The residue that stands out at this site is a phenylalanine near the target's C-terminus. It sits in a loop with an arginine before it and a second phenylalanine after it, so the binder has to deal with greasy rings and positive charge side by side. The target is the DUF374 domain-containing protein from Candidatus Tectomicrobia, and the binder is a nanobody. Everything below, structures and outcomes alike, was computed by a structure prediction model, and none of it has been tested at the bench.

Target sequence: MKRLSVRVAIRLAAWLLQVLFWTLRPVYIQEPVLRHLLDRQLPFIAAFWHGRLLYPLRLMQIYRQSRVTVLVSRSRDGEWISRIAQRFGVLPTRGSSHRGGGQGLLEMVRRVQEGYIACVTPDGPRGPRYQVQPGVVTLAQKTGAAIVPITYNAKWRKVMRSWDGFVLPLPFSRVVVIYGEPVCVPAQVTADRFRAAQQELEQRLQHMTDLADRFF
Starting nanobody: QVQLQESGGGLVQAGGSLRLSCAASGNISSFNIIGWYRQAPGKERELVASIYGGGGTNYADSVKGRFTISRDNAKNTVYLQMNSLKPEDTAVYYCAALRVSGGTVVVTLAGYYEYWGQGTQVTVSS

That phenylalanine is the target's Phe215, flanked by Arg214 and Phe216, with Leu211 and His207 on the helix just before. CDR1 and CDR2 of the starting nanobody covered this patch. CDR3 ran along a target strand, Pro26 to Ile29, and reached the neighbouring Gln30 and Arg174.

Each mutant was built on the best design so far, which I call the baseline.

## Mutant 1: Y52F + V105T

Tyr52, in CDR2, packed against the target's Leu211 and Phe215. Val105, in CDR3, paired backbone to backbone with the target's Tyr28.

My guess, going by the model, is that Y52F + V105T strengthens binding, so both replacements went into the baseline. Phe52 kept both of the old contacts, and Thr105 kept its backbone pairing while adding contact with Val27. Asn58 lost its hydrogen bond to His207, so there was a cost. Losing a polar hydroxyl beside greasy residues may have helped, but the two changes weren't separated.

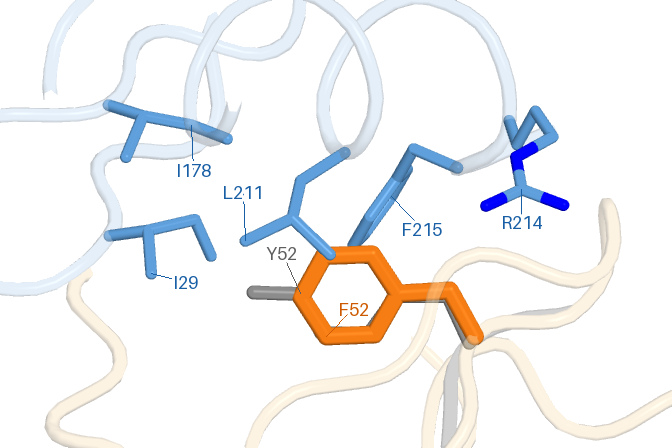
Close-up of Y52F near the target's Leu211, Arg214 and Phe215, with the old side chain in gray, the new one in orange and target residues in blue. Throughout, dashed lines are the polar contacts of just the one model drawn; the text follows the consensus of the predictions, so the two can differ.

## Mutant 2: G56N + L109Q

Gly56, in CDR2, made a backbone hydrogen bond with Arg214's backbone. Leu109, late in CDR3, packed on Ile29, and its backbone bonded to Gln30.

Put simply, G56N + L109Q makes this binder stick to the target far less tightly in the prediction, and the baseline stayed put. The model couldn't settle on a docked arrangement, so there were no new contacts to read. Asparagine's added bulk at a tight backbone contact is one possible reason, but the pair was only tried together here.

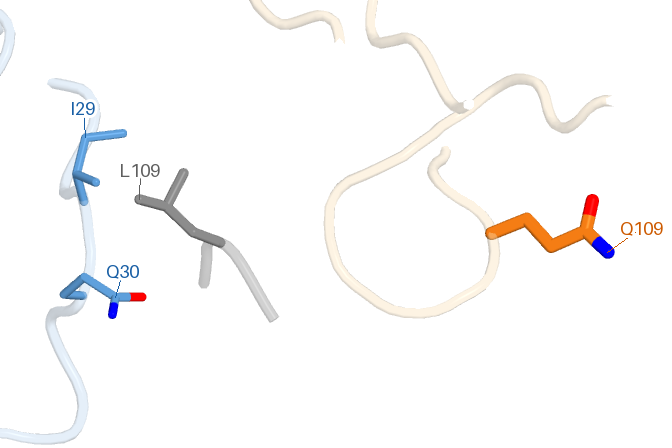
Close-up of L109Q near the target's Ile29 and Gln30, with the mutant laid onto the earlier design's pose.

## Mutant 3: S101T + T105V + Y112T

All three positions are in CDR3. Ser101 only grazed Arg174, Thr105 packed on Val27 and paired with Tyr28's backbone, and Tyr112 had no lasting contact with the target.

What happens to predicted binding with S101T + T105V + Y112T is that it goes up, so this became the baseline. Val105, the original residue restored, now paired through its backbone with both Pro26 and Tyr28. Thr101 still only grazed Arg174, and Thr112 touched nothing steadily. Valine's greasy side chain may suit this strand, but the contacts don't show which replacement mattered.

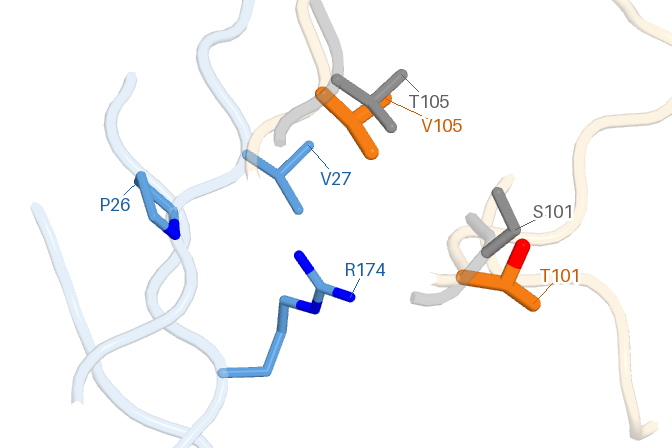
Close-up of S101T and T105V near the target's Pro26, Val27 and Arg174.

## Mutant 4: I33Y

Ile33, in CDR1, packed on Phe215.

Under the I33Y variant, interaction with the target is predicted to be strongly disfavoured, and the baseline was kept. Tyr33 made no steady contact with the target at all. Gly53, Gly55 and Gly56 in CDR2 also lost their backbone bonds to Phe215 and Arg214. Tyrosine is bulkier than isoleucine and carries a polar hydroxyl, so it probably didn't fit the space beside Phe215.

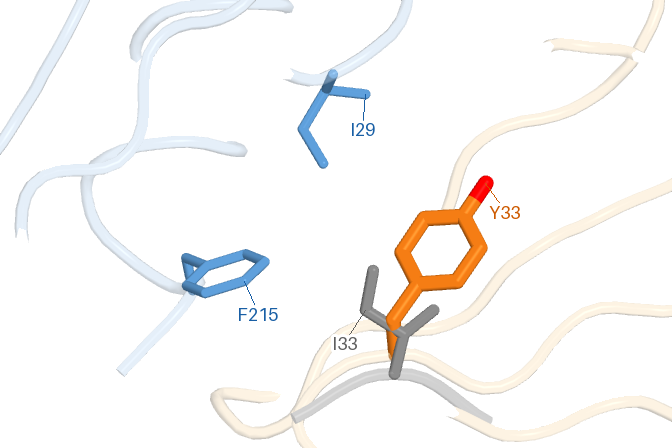
Close-up of I33Y near the target's Ile29 and Phe215.

## Mutant 5: N32L + I33V + F52V

Asn32 and Ile33, both in CDR1, packed on Phe215. Phe52 packed on Leu211 and Phe215.

N32L + I33V + F52V likely disfavors complex formation, and by a wide margin in the model, so the baseline didn't change. No trustworthy docked pose came out. All three replacements are greasy, so greasiness alone evidently wasn't enough. The loss of Phe52's aromatic ring is a plausible factor, though nothing here isolates it.

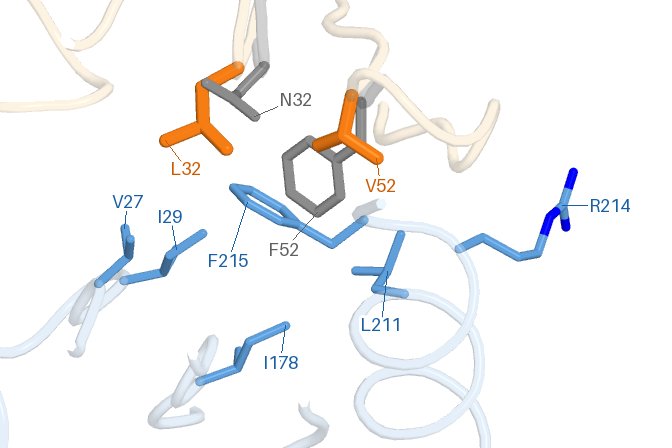
Close-up of N32L and F52V near the target's Leu211, Arg214 and Phe215, with the mutant laid onto the earlier design's pose.

## Mutant 6: G102L + G103Y + V107I

Gly102 and Gly103, neighbours in CDR3, each made a backbone hydrogen bond to Arg174. Val107 paired backbone to backbone with Tyr28 and Gln30.

As a result of G102L + G103Y + V107I, predicted affinity decreases sharply, and the baseline stood. The model again gave no pose worth reading. V107I is a small change, while the other two put large side chains where there had been none, so crowding is my main suspicion.

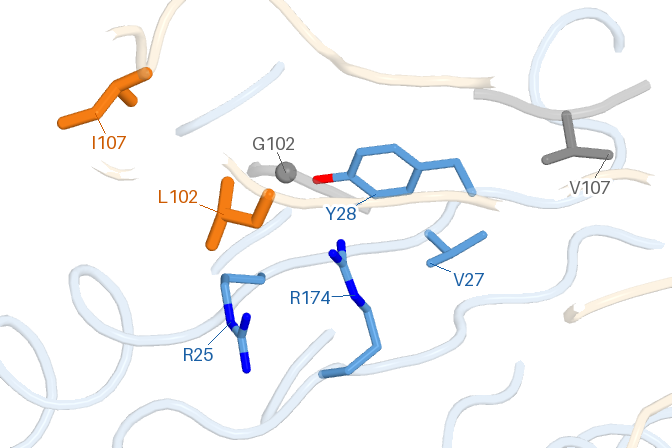
Close-up of G102L and V107I near the target's Val27, Tyr28 and Arg174, with the mutant laid onto the earlier design's pose.

## Mutant 7: G53R + L109Q

Gly53, in CDR2, paired through its backbone with Phe215. Leu109 packed on Gln30 and bonded to it through its backbone.

My guess, again from the prediction, is that G53R + L109Q strengthens binding, and both replacements joined the baseline. The contacts don't make the reason obvious. Arg53 only brushed Phe215 and Phe216, and Gln109 held nothing steadily. Elsewhere, Phe52 gained contact with Arg214 and Val100 with Phe215, while Asn32 and Thr104 each lost a contact. L109Q was also in the failed G56N pair, so it isn't ruinous in every setting.

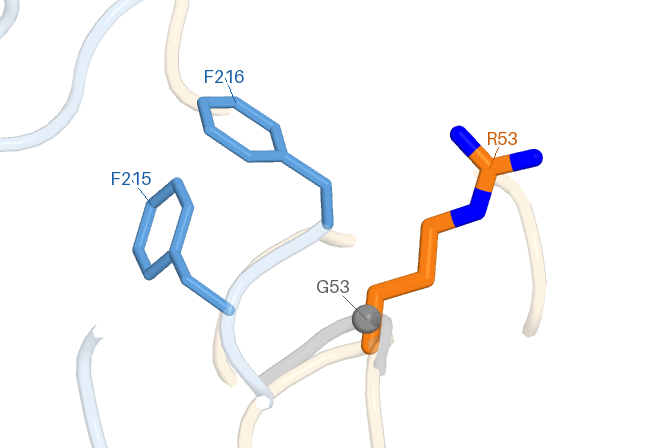
Close-up of G53R near the target's Phe215 and Phe216.

## Mutant 8: G102A + G103D

Gly102 now lay loosely near Pro26, Val27 and Arg174, and Gly103 paired backbone to backbone with Tyr28.

Put simply, G102A + G103D makes this binder stick to the target much less tightly, as modelled, so the baseline carried on unchanged. Ala102 and Asp103 each made a backbone bond to Arg174, and Asn32 gained a side-chain hydrogen bond to Phe215's backbone. Against that, Gly54 lost its bond to Phe215 and Gly55 its bonds to Arg214. Even small side chains may be too much in this stretch of CDR3.

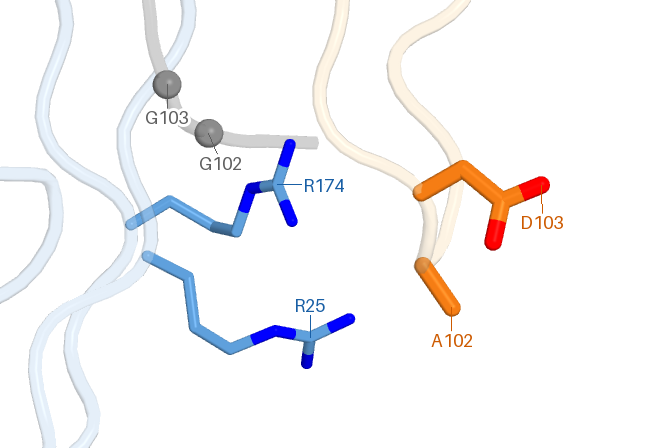
Close-up of G102A and G103D near the target's Arg25 and Arg174, with the old binder laid onto the new pose.

## Mutant 9: N58D

Asn58, at the end of CDR2, hydrogen-bonded to His207 and packed on Leu211.

What happens to predicted binding with N58D is that it goes up, and Asp58 entered the baseline. It kept the hydrogen bond and the Leu211 contact, and now packed on His207 too. Thr104 also gained contact with the target's Glu31, while Val100 came off Phe215. An acidic side chain suits a histidine, which can carry positive charge, and this replacement was made alone, so the gain belongs to it.

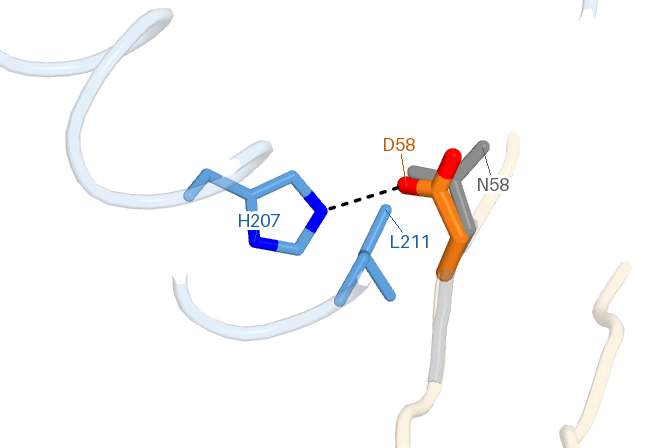
Close-up of N58D near the target's His207 and Leu211.

## Mutant 10: D58L + G103M + T108Y

Asp58 held His207 and Leu211 as just described. Gly103 paired with Tyr28's backbone, and Thr108, in CDR3, only skimmed Gln30.

Under the D58L + G103M + T108Y variant, interaction with the target is predicted to be disfavoured, clearly though less drastically than in the worst cases, and the baseline held. Leu58 merely grazed Leu211, Met103 packed on Arg25, and Tyr108 did no more than Thr108 had. Thr104 lost its hydrogen bond to Glu31. Leucine has no polar group to offer His207, which probably contributed.

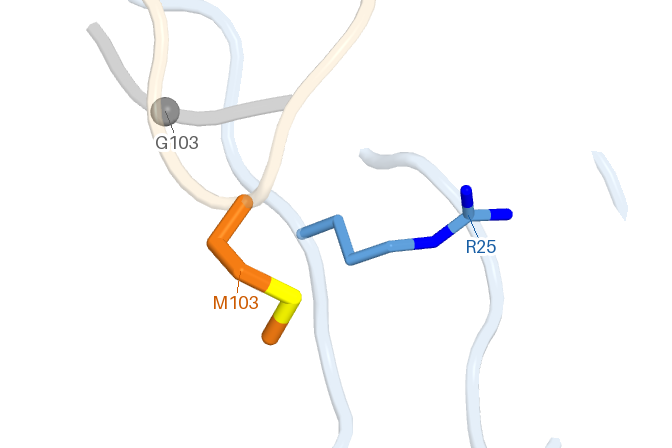
Close-up of G103M near the target's Arg25, with the old binder laid onto the new pose.

## Mutant 11: F52L + R53T + G103S

Phe52 packed on Leu211, Arg214 and Phe215. Arg53 lay against Phe216, with the like-charged Lys155 close by. Gly103 paired with Tyr28's backbone.

F52L + R53T + G103S likely disfavors complex formation, strongly so in the model, and the baseline remained. No dependable pose emerged. Leucine is greasy but has no ring to set against Phe215, which may be part of it.

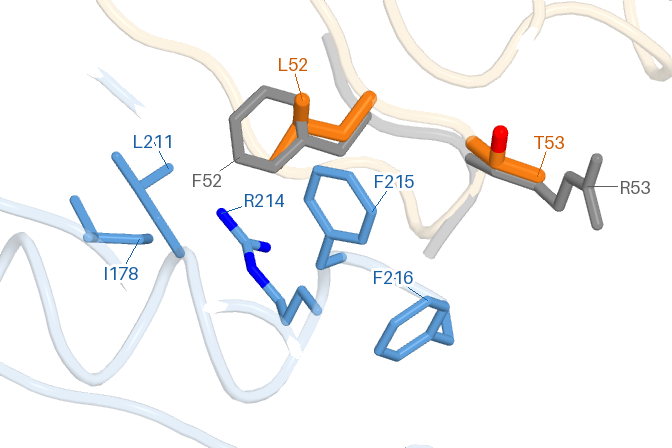
Close-up of F52L and R53T near the target's Leu211, Arg214, Phe215 and Phe216.

## Mutant 12: I33A + G55E + G103R

Ile33 packed on Phe215, Gly55 paired with Arg214's backbone, and Gly103 with Tyr28's.

As a result of I33A + G55E + G103R, predicted affinity decreases by a large amount, so the baseline stayed. Ala33 and Arg103 touched nothing steadily. Glu55 only grazed Arg214 despite its opposite charge, and the backbone bonds from positions 55 and 56 were gone. Alanine is probably too small to fill isoleucine's place, though three changes came at once.

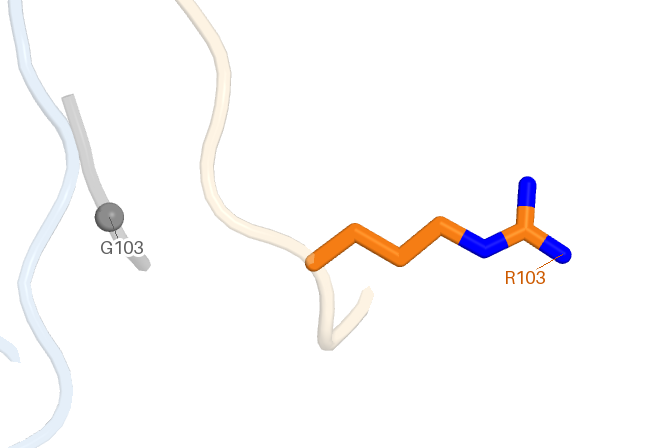
Close-up of G103R, with the old binder laid onto the new pose and no target residue close enough to be drawn.

## Mutant 13: R53V + G54K

Arg53 lay on Phe216, and Gly54 paired through its backbone with Arg214 and Phe215.

My guess, on the model's evidence, is that R53V + G54K weakens binding badly, and the baseline was left alone. Val53 packed on both Phe215 and Phe216, and Lys54 on Arg214 and Phe216. Those extra contacts didn't pay: Gly55 and Gly56 lost their bonds to Arg214, and Asp58 lost its hydrogen bond to His207. Placing lysine's positive charge against an arginine is a likely handicap.

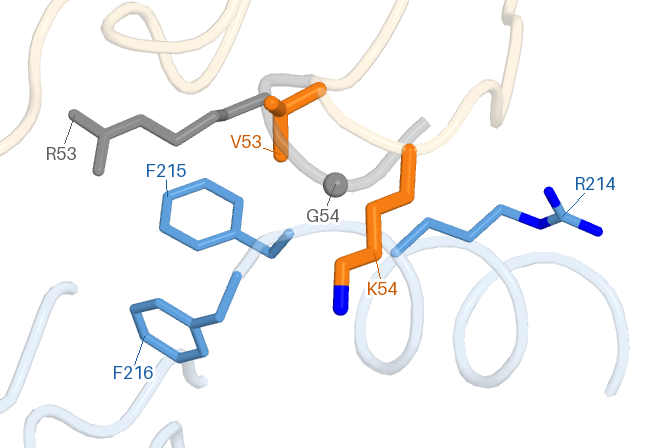
Close-up of R53V and G54K near the target's Arg214, Phe215 and Phe216.

## Mutant 14: F52I

Phe52 still packed on Leu211, Arg214 and Phe215.

Put simply, F52I makes this binder stick to the target far less tightly, according to the prediction, and the baseline survived. The model found no reliable pose. This was a single replacement, so the loss is down to position 52. Isoleucine is greasy but not aromatic, which suggests the ring itself matters here.

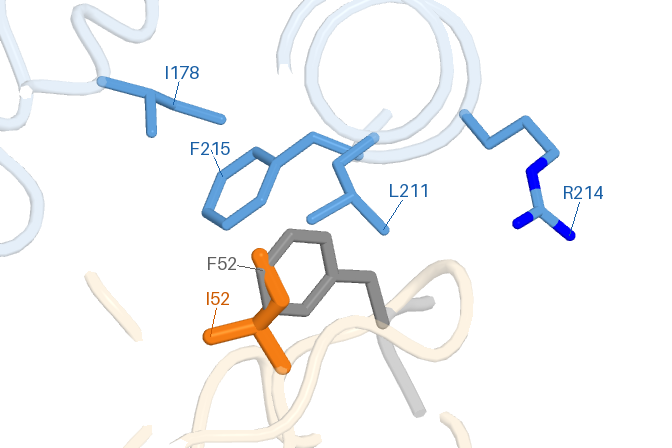
Close-up of F52I near the target's Leu211, Arg214 and Phe215.

## Mutant 15: F52Y + G55E + G56W

Phe52 had the same three partners, and Gly55 and Gly56 both paired with Arg214's backbone.

What happens to predicted binding with F52Y + G55E + G56W is that it goes down steeply, and the baseline didn't move. There was no usable pose. Tyr52 had been workable in the starting design, so I'd sooner suspect the bulk added at the two glycines, but that is only an inference.

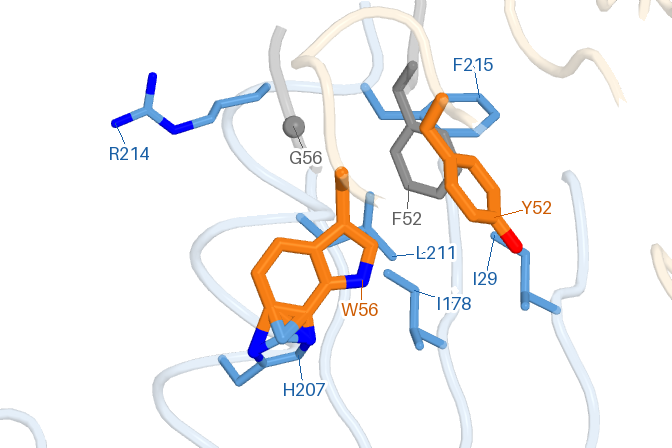
Close-up of F52Y and G56W near the target's His207, Leu211, Arg214 and Phe215.

## Mutant 16: N32Y + G103F + T104Y

Asn32 only skimmed Arg174 and Phe215, and Gly103 paired with Tyr28's backbone. Thr104 hydrogen-bonded to Glu31 and packed on Glu31 and Pro32.

Under the N32Y + G103F + T104Y variant, interaction with the target is predicted to be heavily disfavoured, so the baseline was retained. The model produced no convincing pose. Three large aromatic side chains arrived together, and crowding is the simplest explanation.

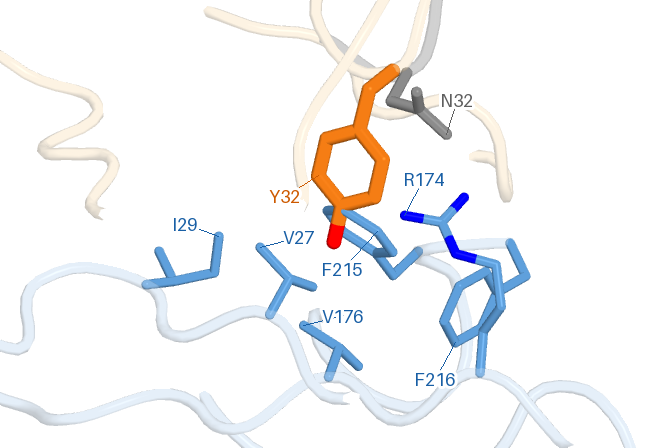
Close-up of N32Y near the target's Arg174, Phe215 and Phe216, with the mutant laid onto the earlier design's pose.

## Mutant 17: V105Q

Val105 packed on Ile29 and paired through its backbone with Tyr28 and Gln30.

V105Q likely disfavors complex formation, with a large predicted loss, and the baseline stood. Gln105's backbone now paired with Pro26 and Tyr28, and the Ile29 contact was gone. Gly103 lost its bond to Tyr28, and Arg53 came off Phe216. Glutamine is longer and more polar than valine, a poor match for Ile29.

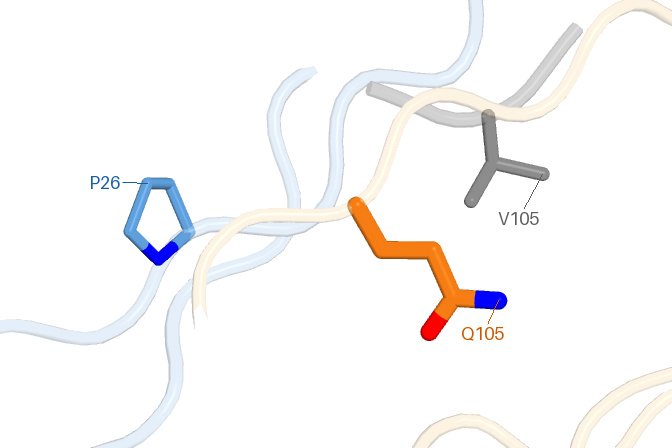
Close-up of V105Q near the target's Pro26, with the old binder laid onto the new pose.

## Where it ended up

The overall best was the N58D mutant, predicted to bind far better than the starting nanobody. It differs from the start by Y52F, G53R, N58D, S101T, L109Q and Y112T.

Final nanobody: QVQLQESGGGLVQAGGSLRLSCAASGNISSFNIIGWYRQAPGKERELVASIFRGGGTDYADSVKGRFTISRDNAKNTVYLQMNSLKPEDTAVYYCAALRVTGGTVVVTQAGTYEYWGQGTQVTVSS

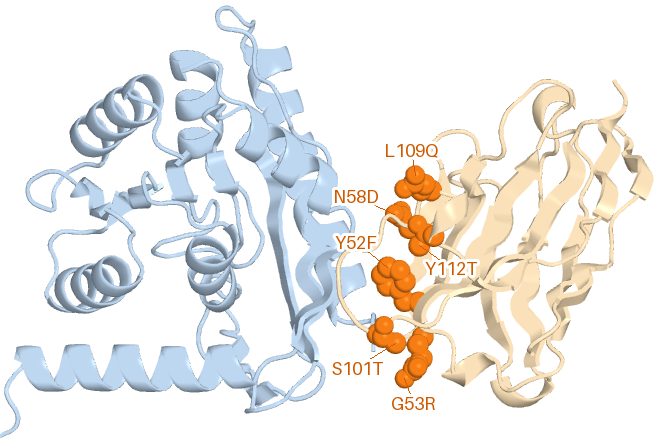
The whole final complex, with the target in pale blue, the binder in pale orange and the side chains that differ from the start as orange spheres.

## What this target wants from a binder

The predictions favor an aromatic residue at position 52, set against Leu211, Arg214 and Phe215. Isoleucine failed there by itself, and valine and leucine failed in company. Phenylalanine is the safe choice, though its edge over tyrosine was never isolated.

Position 33 favors isoleucine against Phe215. Tyrosine failed alone, while valine and alanine failed only alongside other changes. Position 58 wants a side chain that can hydrogen-bond to His207, and aspartate beat asparagine in a clean comparison.

In CDR3, position 105 favors a compact side chain along the target's strand. Valine and threonine both appeared in improved designs, but glutamine did not work. Thr104 is worth keeping for its contacts with Glu31 and Pro32, though it was only ever changed in a group.

Leave the glycines at 54, 55, 56, 102 and 103 alone. They mostly work through their backbones, and every mutant that replaced one was predicted to be worse, although always with other changes present. Arginine at 53 came in with an improvement, but its own share is unknown. Above all, avoid judging a replacement by the contacts it adds: several mutants gained some and still lost ground in the prediction.